Variants of a nanobody designed against Gar1

The target is the H/ACA RNA-protein complex component Gar1, from Methanomicrobiales.

Target sequence: MKVIGRINAICGRRLMIVRCDAAQLPKLYSIVVDQRMHPVGKIMDLFGNVSKPYATVLCQDQCTSQPGEKVFAR

Starting nanobody (VHH), numbered sequentially along the chain: EVQLVESGGGLVQPGGSLTLSCAASGFTISTYSLAWYRQAPGKKRELVAYISRGGDAFYMKSVKGRFTISRDNAKNSVYLQMNSLRAEDTAVYYCAAMNWPLGKSYWGQGTLVTVSS

All structures and binding outcomes described here are computed predictions rather than measurements.

Trial 1. Is W100L, in the binder's CDR3, a help, a hindrance, or neither for binding the target?

Result: Neither, really. Predicted binding is about the same, so the starting design remains the incumbent, the best so far and the basis for the next trial. W100 rests against target L28, D45 and L46, while the smaller leucine keeps only L46. Binder R53 gains a hydrogen bond to the backbone of target M44, which may offset the lost packing.

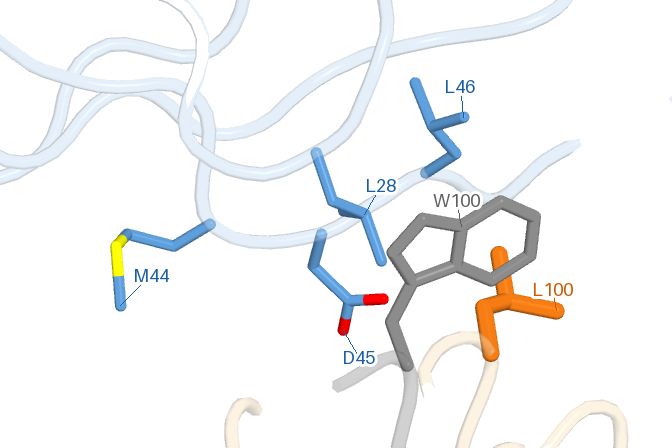
W100L is shown with the old side chain in gray, the new one in orange, and target L28, M44, D45 and L46 in blue. Each close-up shows one of several predicted models, with close polar atoms joined by dashes; some don't hold up in repeat predictions, and the text doesn't count them.

Trial 2. Would you expect D56L in CDR2, together with W100V, to help this binder engage the target?

Result: No, the pair is predicted to hinder engagement. In the incumbent, D56 lies against target C11 and L15, and W100 covers target L28, D45 and L46. The variant cannot be placed reliably on Gar1, so its contacts are unknown, and neither substitution can be blamed alone.

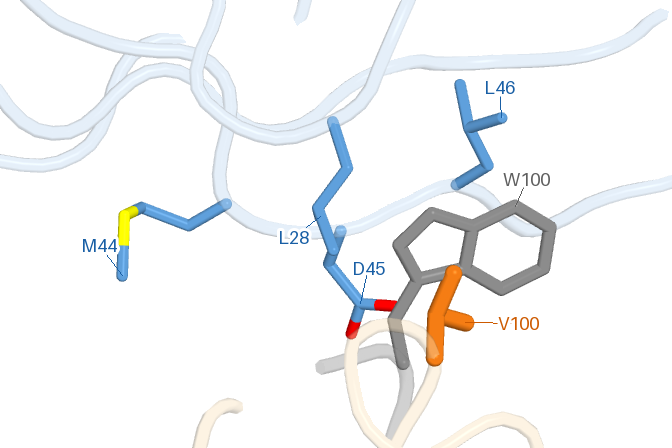
W100V is overlaid on the incumbent's pose beside target L28, M44, D45 and L46.

Trial 3. Would the binder's D56P variant be preferred over the incumbent for engaging the target?

Result: No, the incumbent is predicted to bind far better. Replacing the aspartate that meets target C11 and L15 leaves no dependable model of the complex. Proline removes the charge and restricts the backbone, and either change could disturb this part of CDR2.

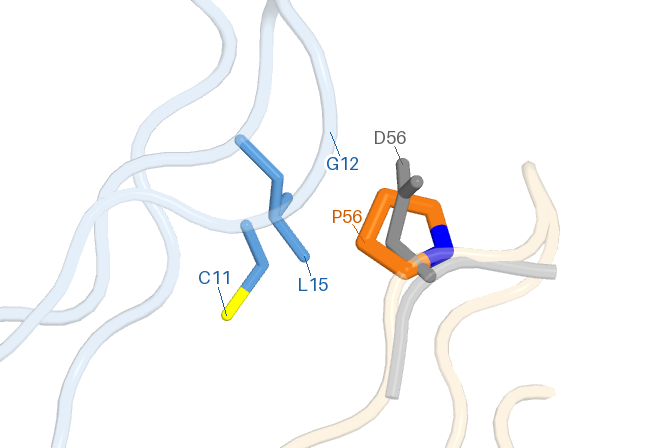
D56P is superimposed on the incumbent's pose near target C11, G12 and L15.

Trial 4. What is your verdict on F58Y in the binder's CDR2: a help, a hindrance, or neither?

Result: A help to predicted binding, and this variant becomes the incumbent. F58 sits against target N8, A9, C11, I17, F47 and Y54. Tyrosine keeps an aromatic ring on this largely nonpolar patch and turns the contact with N8 into a hydrogen bond. Binder W100 also gains contact with target M44. The benefit plausibly comes from giving the patch's polar edge a partner without sacrificing the packing.

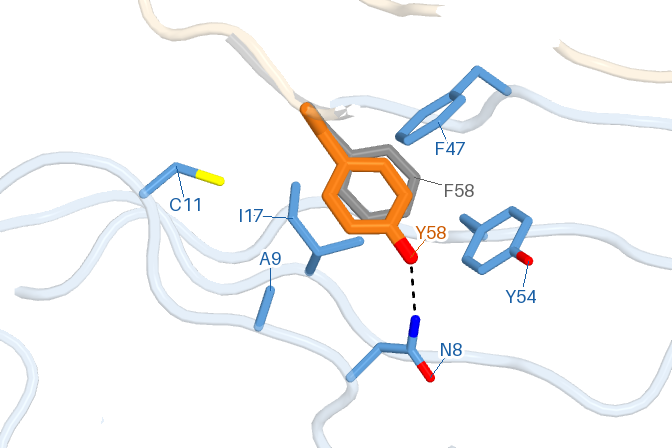
F58Y is shown among target N8, A9, C11, I17, F47 and Y54.

Trial 5. Would you expect R53I in CDR2 and W100I in CDR3 to help the binder together?

Result: No, they are expected to hinder engagement severely. Binder R53 only grazes target M44, but W100 now spreads across target L28, I43, M44, D45 and L46. With both isoleucines, no convincing bound arrangement emerges. This trial alone cannot divide the damage between them.

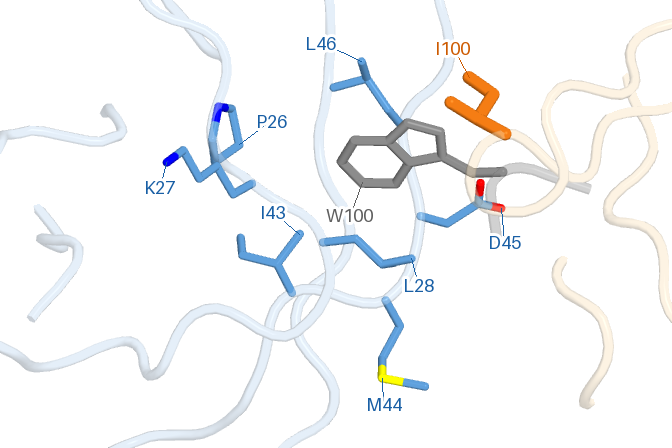
W100I is laid onto the incumbent's pose, with target residues including L28, I43, M44, D45 and L46.

Trial 6. Would a binder carrying R53K be preferred over the incumbent?

Result: No, the incumbent binds far better in the prediction. Arginine's light touch on target M44 gives way to a lysine with no consistent target contact, and binder D56 loses its packing against target C11. These small changes hardly explain so large a drop. Since the positive charge is retained, arginine's shape or hydrogen bonding may help organize CDR2.

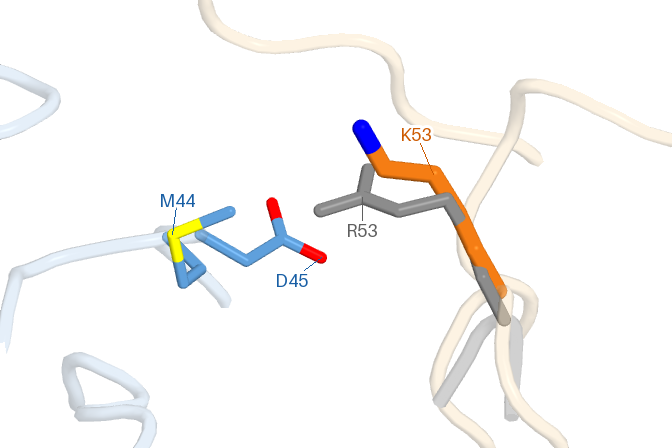
R53K is shown near target M44 and D45.

Trial 7. Taken alone, is the binder substitution W100I a help, a hindrance, or neither?

Result: A large hindrance to predicted binding. The broad ring that covers target L28 and I43 through L46 is gone, and the binder's placement becomes uncertain. Size alone is an unlikely explanation, because leucine is tolerated here in the starting design. Isoleucine branches closer to the backbone, as does the valine of trial 2, and that shape may suit the loop poorly.

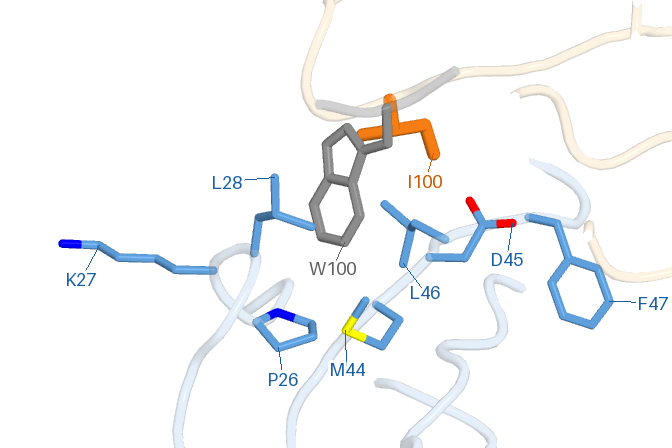
W100I is overlaid on the incumbent's pose, with target residues including L28, M44, D45, L46 and F47.

Trial 8. Would you expect M98N and W100R, both in CDR3, to help this binder engage the target?

Result: Yes, they are predicted to help, and both join F58Y in the new incumbent. M98 rests on target F47, whereas N98 has no lasting target contact. R100 gives up tryptophan's packing on target I43 and M44 but keeps L28, forms a salt bridge with D45 and hydrogen-bonds to the backbone of L46. A long side chain with a positive tip seems well matched to a leucine beside an acid, though the trial does not isolate either substitution's contribution.

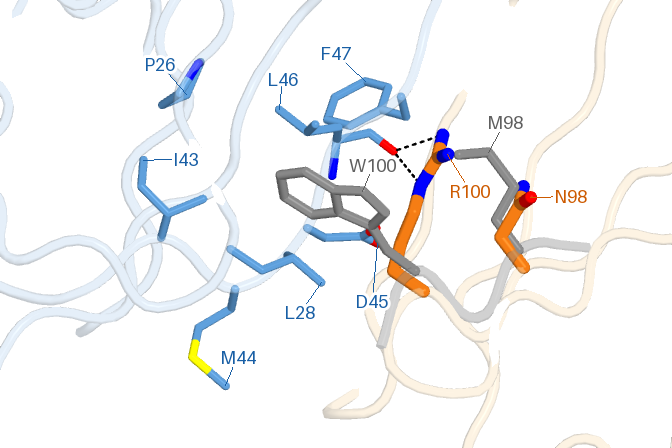
W100R and M98N are shown with target residues including L28, D45, L46 and F47.

Trial 9. Would a binder with S33R in CDR1 and D56Y in CDR2 be preferred over the incumbent?

Result: No, modelled binding is far better for the incumbent. Its small S33 hydrogen-bonds to target D45, and its D56 fits against target C11 and L15. The variant has no trustworthy pose. Arginine might look attractive near an acid, but binder R100 already pairs with target D45, and either of the bulkier replacements could crowd the interface.

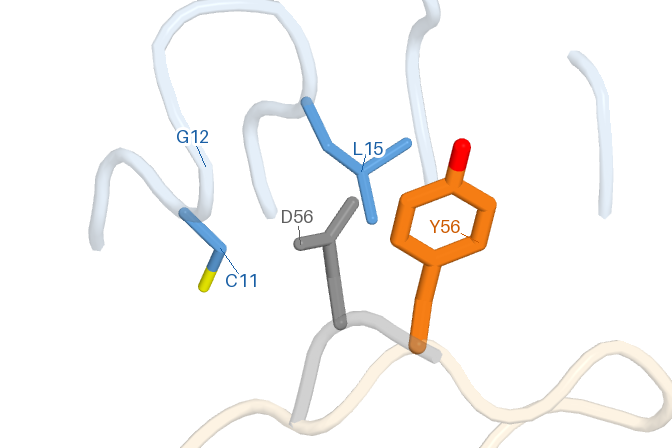
D56Y is shown beside target C11, G12 and L15.

Trial 10. How would you judge Y50R with D56S, both in the binder's CDR2: a help, a hindrance, or neither?

Result: A major hindrance, according to the prediction. Y50 hydrogen-bonds to target D45 and lies against D45, F47 and T56, while binder D56 meets target C11 and L15. The new residues cannot be located with confidence. Arginine may be a poor stand-in for a ring against target F47, but D56S could also account for the loss.

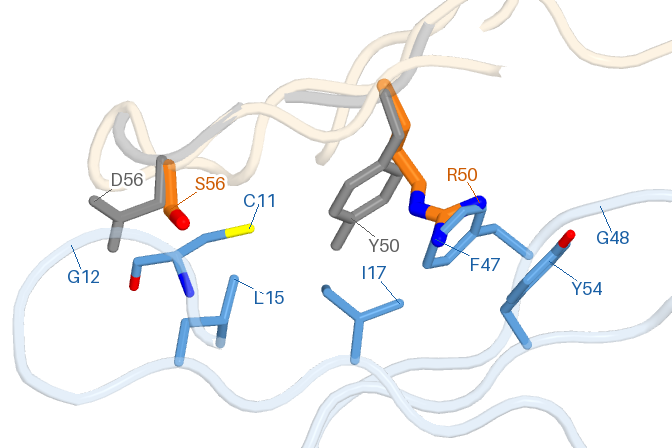
Y50R and D56S are superimposed on the incumbent's pose, with target residues including C11, L15, I17, F47 and Y54.

Trial 11. Would you expect Y50V combined with R100F to help the binder?

Result: No, computed engagement is far worse. In the incumbent, Y50 and R100 both make polar contacts with target D45, and R100 also bonds to the backbone of target L46. The variant yields no reliable complex. Neither valine nor phenylalanine has a side chain able to supply those bonds, so the pair probably leaves the target's acid short of partners.

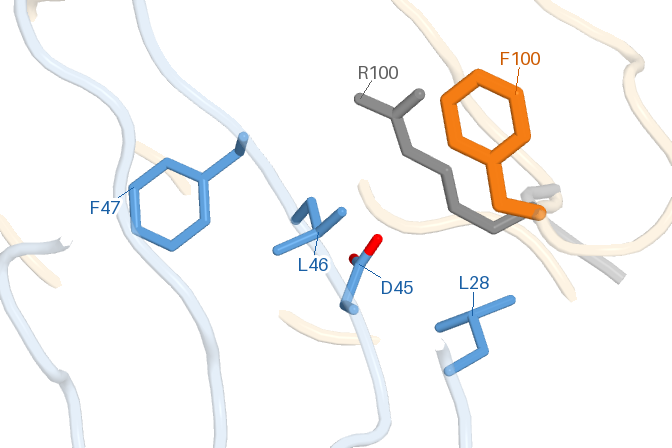
R100F is laid onto the incumbent's pose near target L28, D45, L46 and F47.

Trial 12. Would the binder's Y58R variant be preferred over the incumbent?

Result: No, the incumbent is expected to bind far better. Y58 hydrogen-bonds to target N8 while covering A9, C11, I17, F47 and Y54, and with arginine the binding position is left unresolved. Arginine can donate hydrogen bonds too, but a flexible, charged chain is probably a poor match for this mostly nonpolar surface.

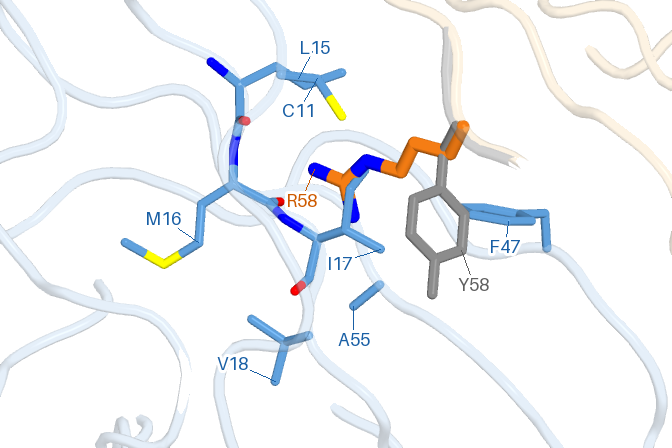
Y58R is overlaid on the incumbent's pose, with target residues including C11, L15, I17 and F47.

Trial 13. Are R100W and P101Y, made together in the binder's CDR3, a help, a hindrance, or neither?

Result: A large hindrance to modelled binding. Tryptophan contacts target L28, D45 and L46 and hydrogen-bonds to D45, but lacks arginine's salt bridge and its bond to the L46 backbone. Binder P101 sits against target L28, whereas Y101 only brushes L28 and Y29. Binder Y50 also loses its packing on target D45. The missing charge pair, the loss of proline's snug and rigid ring, or both may be responsible.

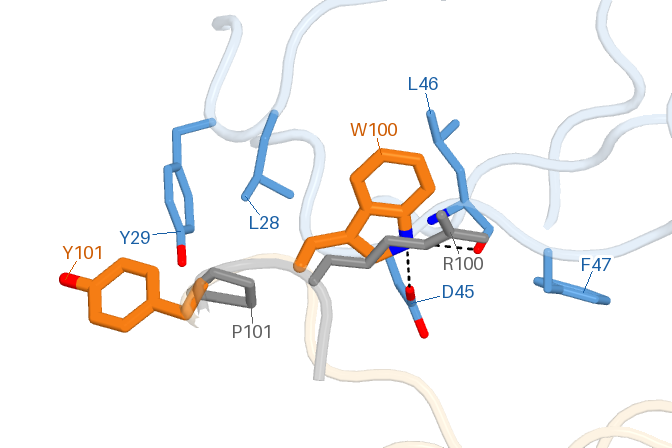
R100W and P101Y are shown with target L28, Y29, D45, L46 and F47.

Trial 14. Would you expect R53A with Y58W to help this binder engage the target?

Result: No, they are predicted to hinder it greatly. W58 keeps the hydrogen bond to target N8 and most of tyrosine's packing, losing target A9. A53 lacks arginine's faint contact with target M44, and binder Y50 no longer packs against target D45. Since R53K alone is very damaging, removing arginine may matter here too, and the effect of W58 itself remains open.

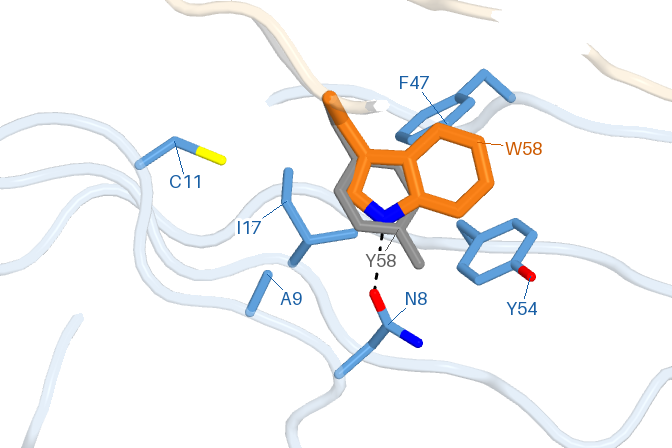
Y58W is shown among target N8, A9, C11, I17, F47 and Y54.

Trial 15. Would a binder with S52A in CDR2 be preferred over the incumbent?

Result: Yes, it is predicted to bind better, and it becomes the incumbent, retaining F58Y, M98N and W100R. Serine and alanine both make only glancing contact with target L15, so the contacts do not explain the gain. Dropping a hydroxyl near a nonpolar side chain might be favorable, or alanine might subtly alter the loop.

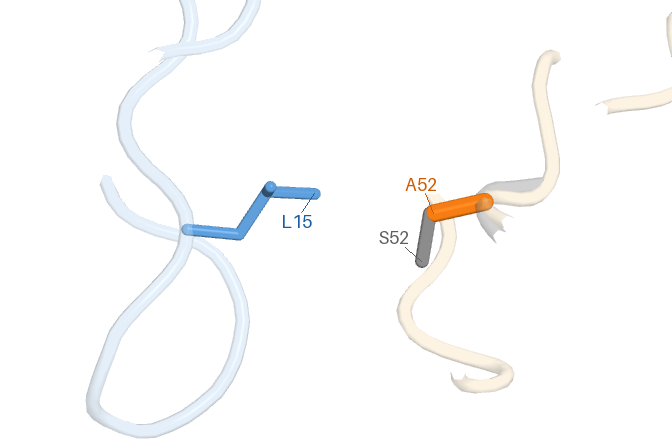
S52A is shown next to target L15.

Trial 16. What is your verdict on the binder substitution D56S by itself: a help, a hindrance, or neither?

Result: A severe hindrance to predicted binding. Aspartate reaches target C11 and L15, while the shorter serine keeps only L15. Reach may be only part of the reason, because proline also fares badly, as do the paired variants containing leucine or tyrosine here. Aspartate shows no salt bridge to the target, so its shape and charge may instead help hold CDR2 in position.

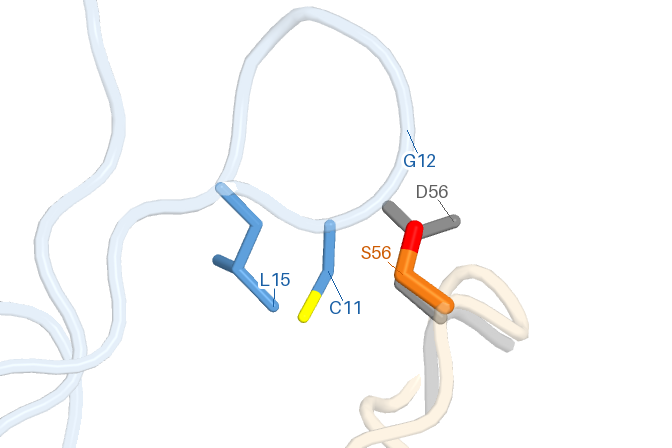
D56S is shown beside target C11, G12 and L15.

Trial 17. Would you expect R100I to help this binder engage the target?

Result: No, it is expected to hinder engagement badly. R100 combines packing on target L28, a salt bridge to D45 and a hydrogen bond to the L46 backbone, and the variant has no well-defined place on Gar1. Isoleucine's side chain can make neither polar interaction. As it is also a poor replacement for tryptophan, its branched shape may add to the cost.

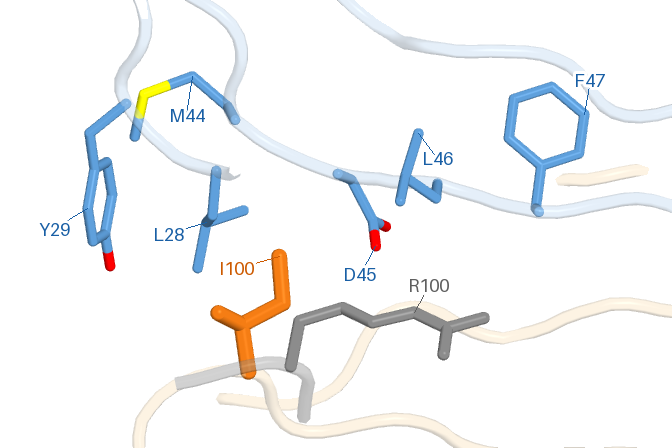
R100I is superimposed on the incumbent's pose, with target residues including L28, D45 and L46.

Trial 18. Would a binder carrying D56Y and Y58K be preferred over the incumbent?

Result: No, the incumbent's computed binding is far better. Binder D56 and Y58 cover adjoining surfaces that share target C11, with Y58 also bonding to target N8. The variant's pose is too uncertain to assign contacts. Extra bulk at binder position 56 and a charge in place of the ring at 58 are both plausible causes.

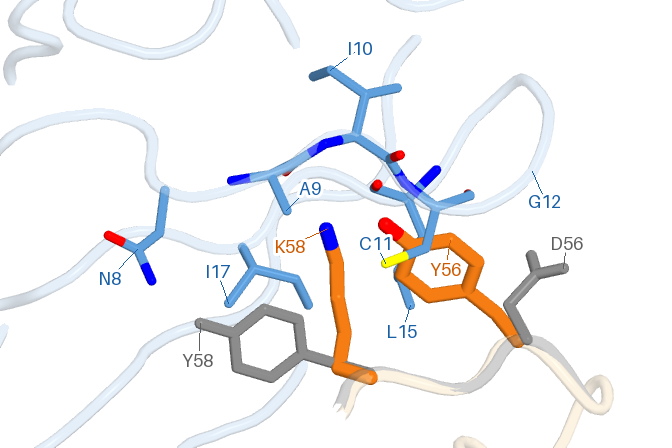
Y58K and D56Y are laid onto the incumbent's pose, with target residues including N8, A9, C11, L15 and I17.

Trial 19. Is Y50K in the binder a help, a hindrance, or neither for binding the target?

Result: A large hindrance in the prediction. Tyrosine offers a hydrogen bond to target D45 along with packing on D45, F47 and T56, and the lysine variant finds no credible pose. Lysine could in principle pair with the acid, so the outcome suggests that charge cannot replace the ring and the hydroxyl it holds in place. The paired variants with arginine or valine here are consistent with that reading.

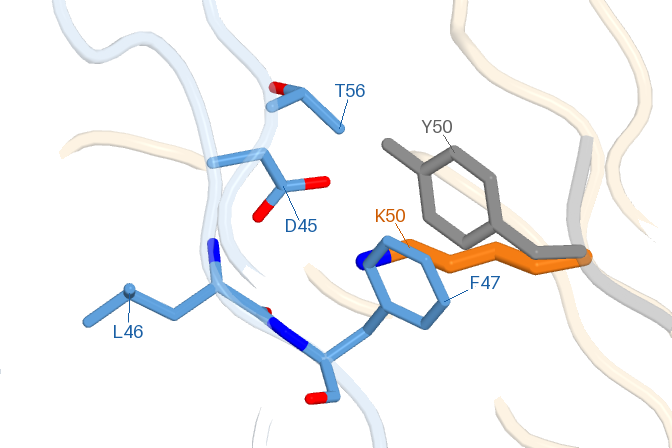
Y50K is overlaid on the incumbent's pose near target D45, L46, F47 and T56.

The best design overall is the variant from trial 15, carrying S52A, F58Y, M98N and W100R. It is predicted to bind far better than the starting design, and its interface is modelled with confidence.

Final sequence: EVQLVESGGGLVQPGGSLTLSCAASGFTISTYSLAWYRQAPGKKRELVAYIARGGDAYYMKSVKGRFTISRDNAKNSVYLQMNSLRAEDTAVYYCAANNRPLGKSYWGQGTLVTVSS

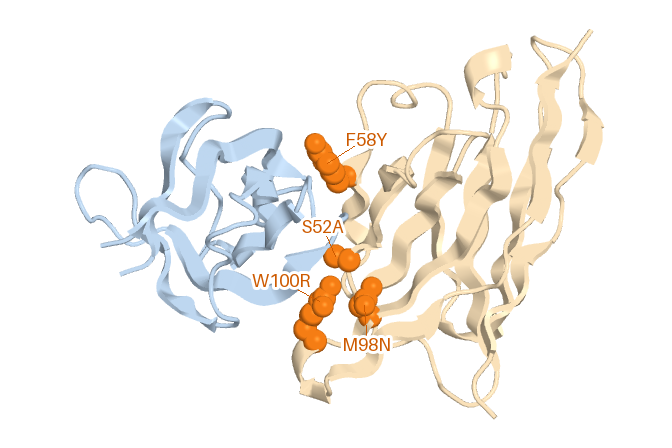
The whole final complex is shown with the target in pale blue, the binder in pale orange, and the side chains changed by S52A, F58Y, M98N and W100R as orange spheres.

What does this target want from a binder?

The predictions favor aromatic rings over the strand surface around target F47, with polar tips that reach its edges. Binder Y58 covers target A9, C11, I17, F47 and Y54 while bonding to N8, and binder Y50 lies on target F47 and T56 while bonding to D45. That acid also receives a hydrogen bond from the binder's small S33 and a salt bridge from its long, positive R100, which is favored in combination with N98. Binder R100 and P101 together cover target L28.

In CDR2, the predictions also favor alanine at 52, arginine at 53 and aspartate at 56, even though A52 and R53 scarcely meet the target. The framework supplies contacts that these trials leave untested: binder Y37 bonds to the backbone of target G48, binder L47 rests on target F47 and Y54, and the backbone of binder R45 bonds to target N49.

The predictions disfavor trading the binder's rings at 50 or 58 for flexible, positive side chains, placing isoleucine at 100, and putting proline or serine at 56. They also disfavor lysine at 53, which suggests caution even with a conservative substitution at the margin of this interface.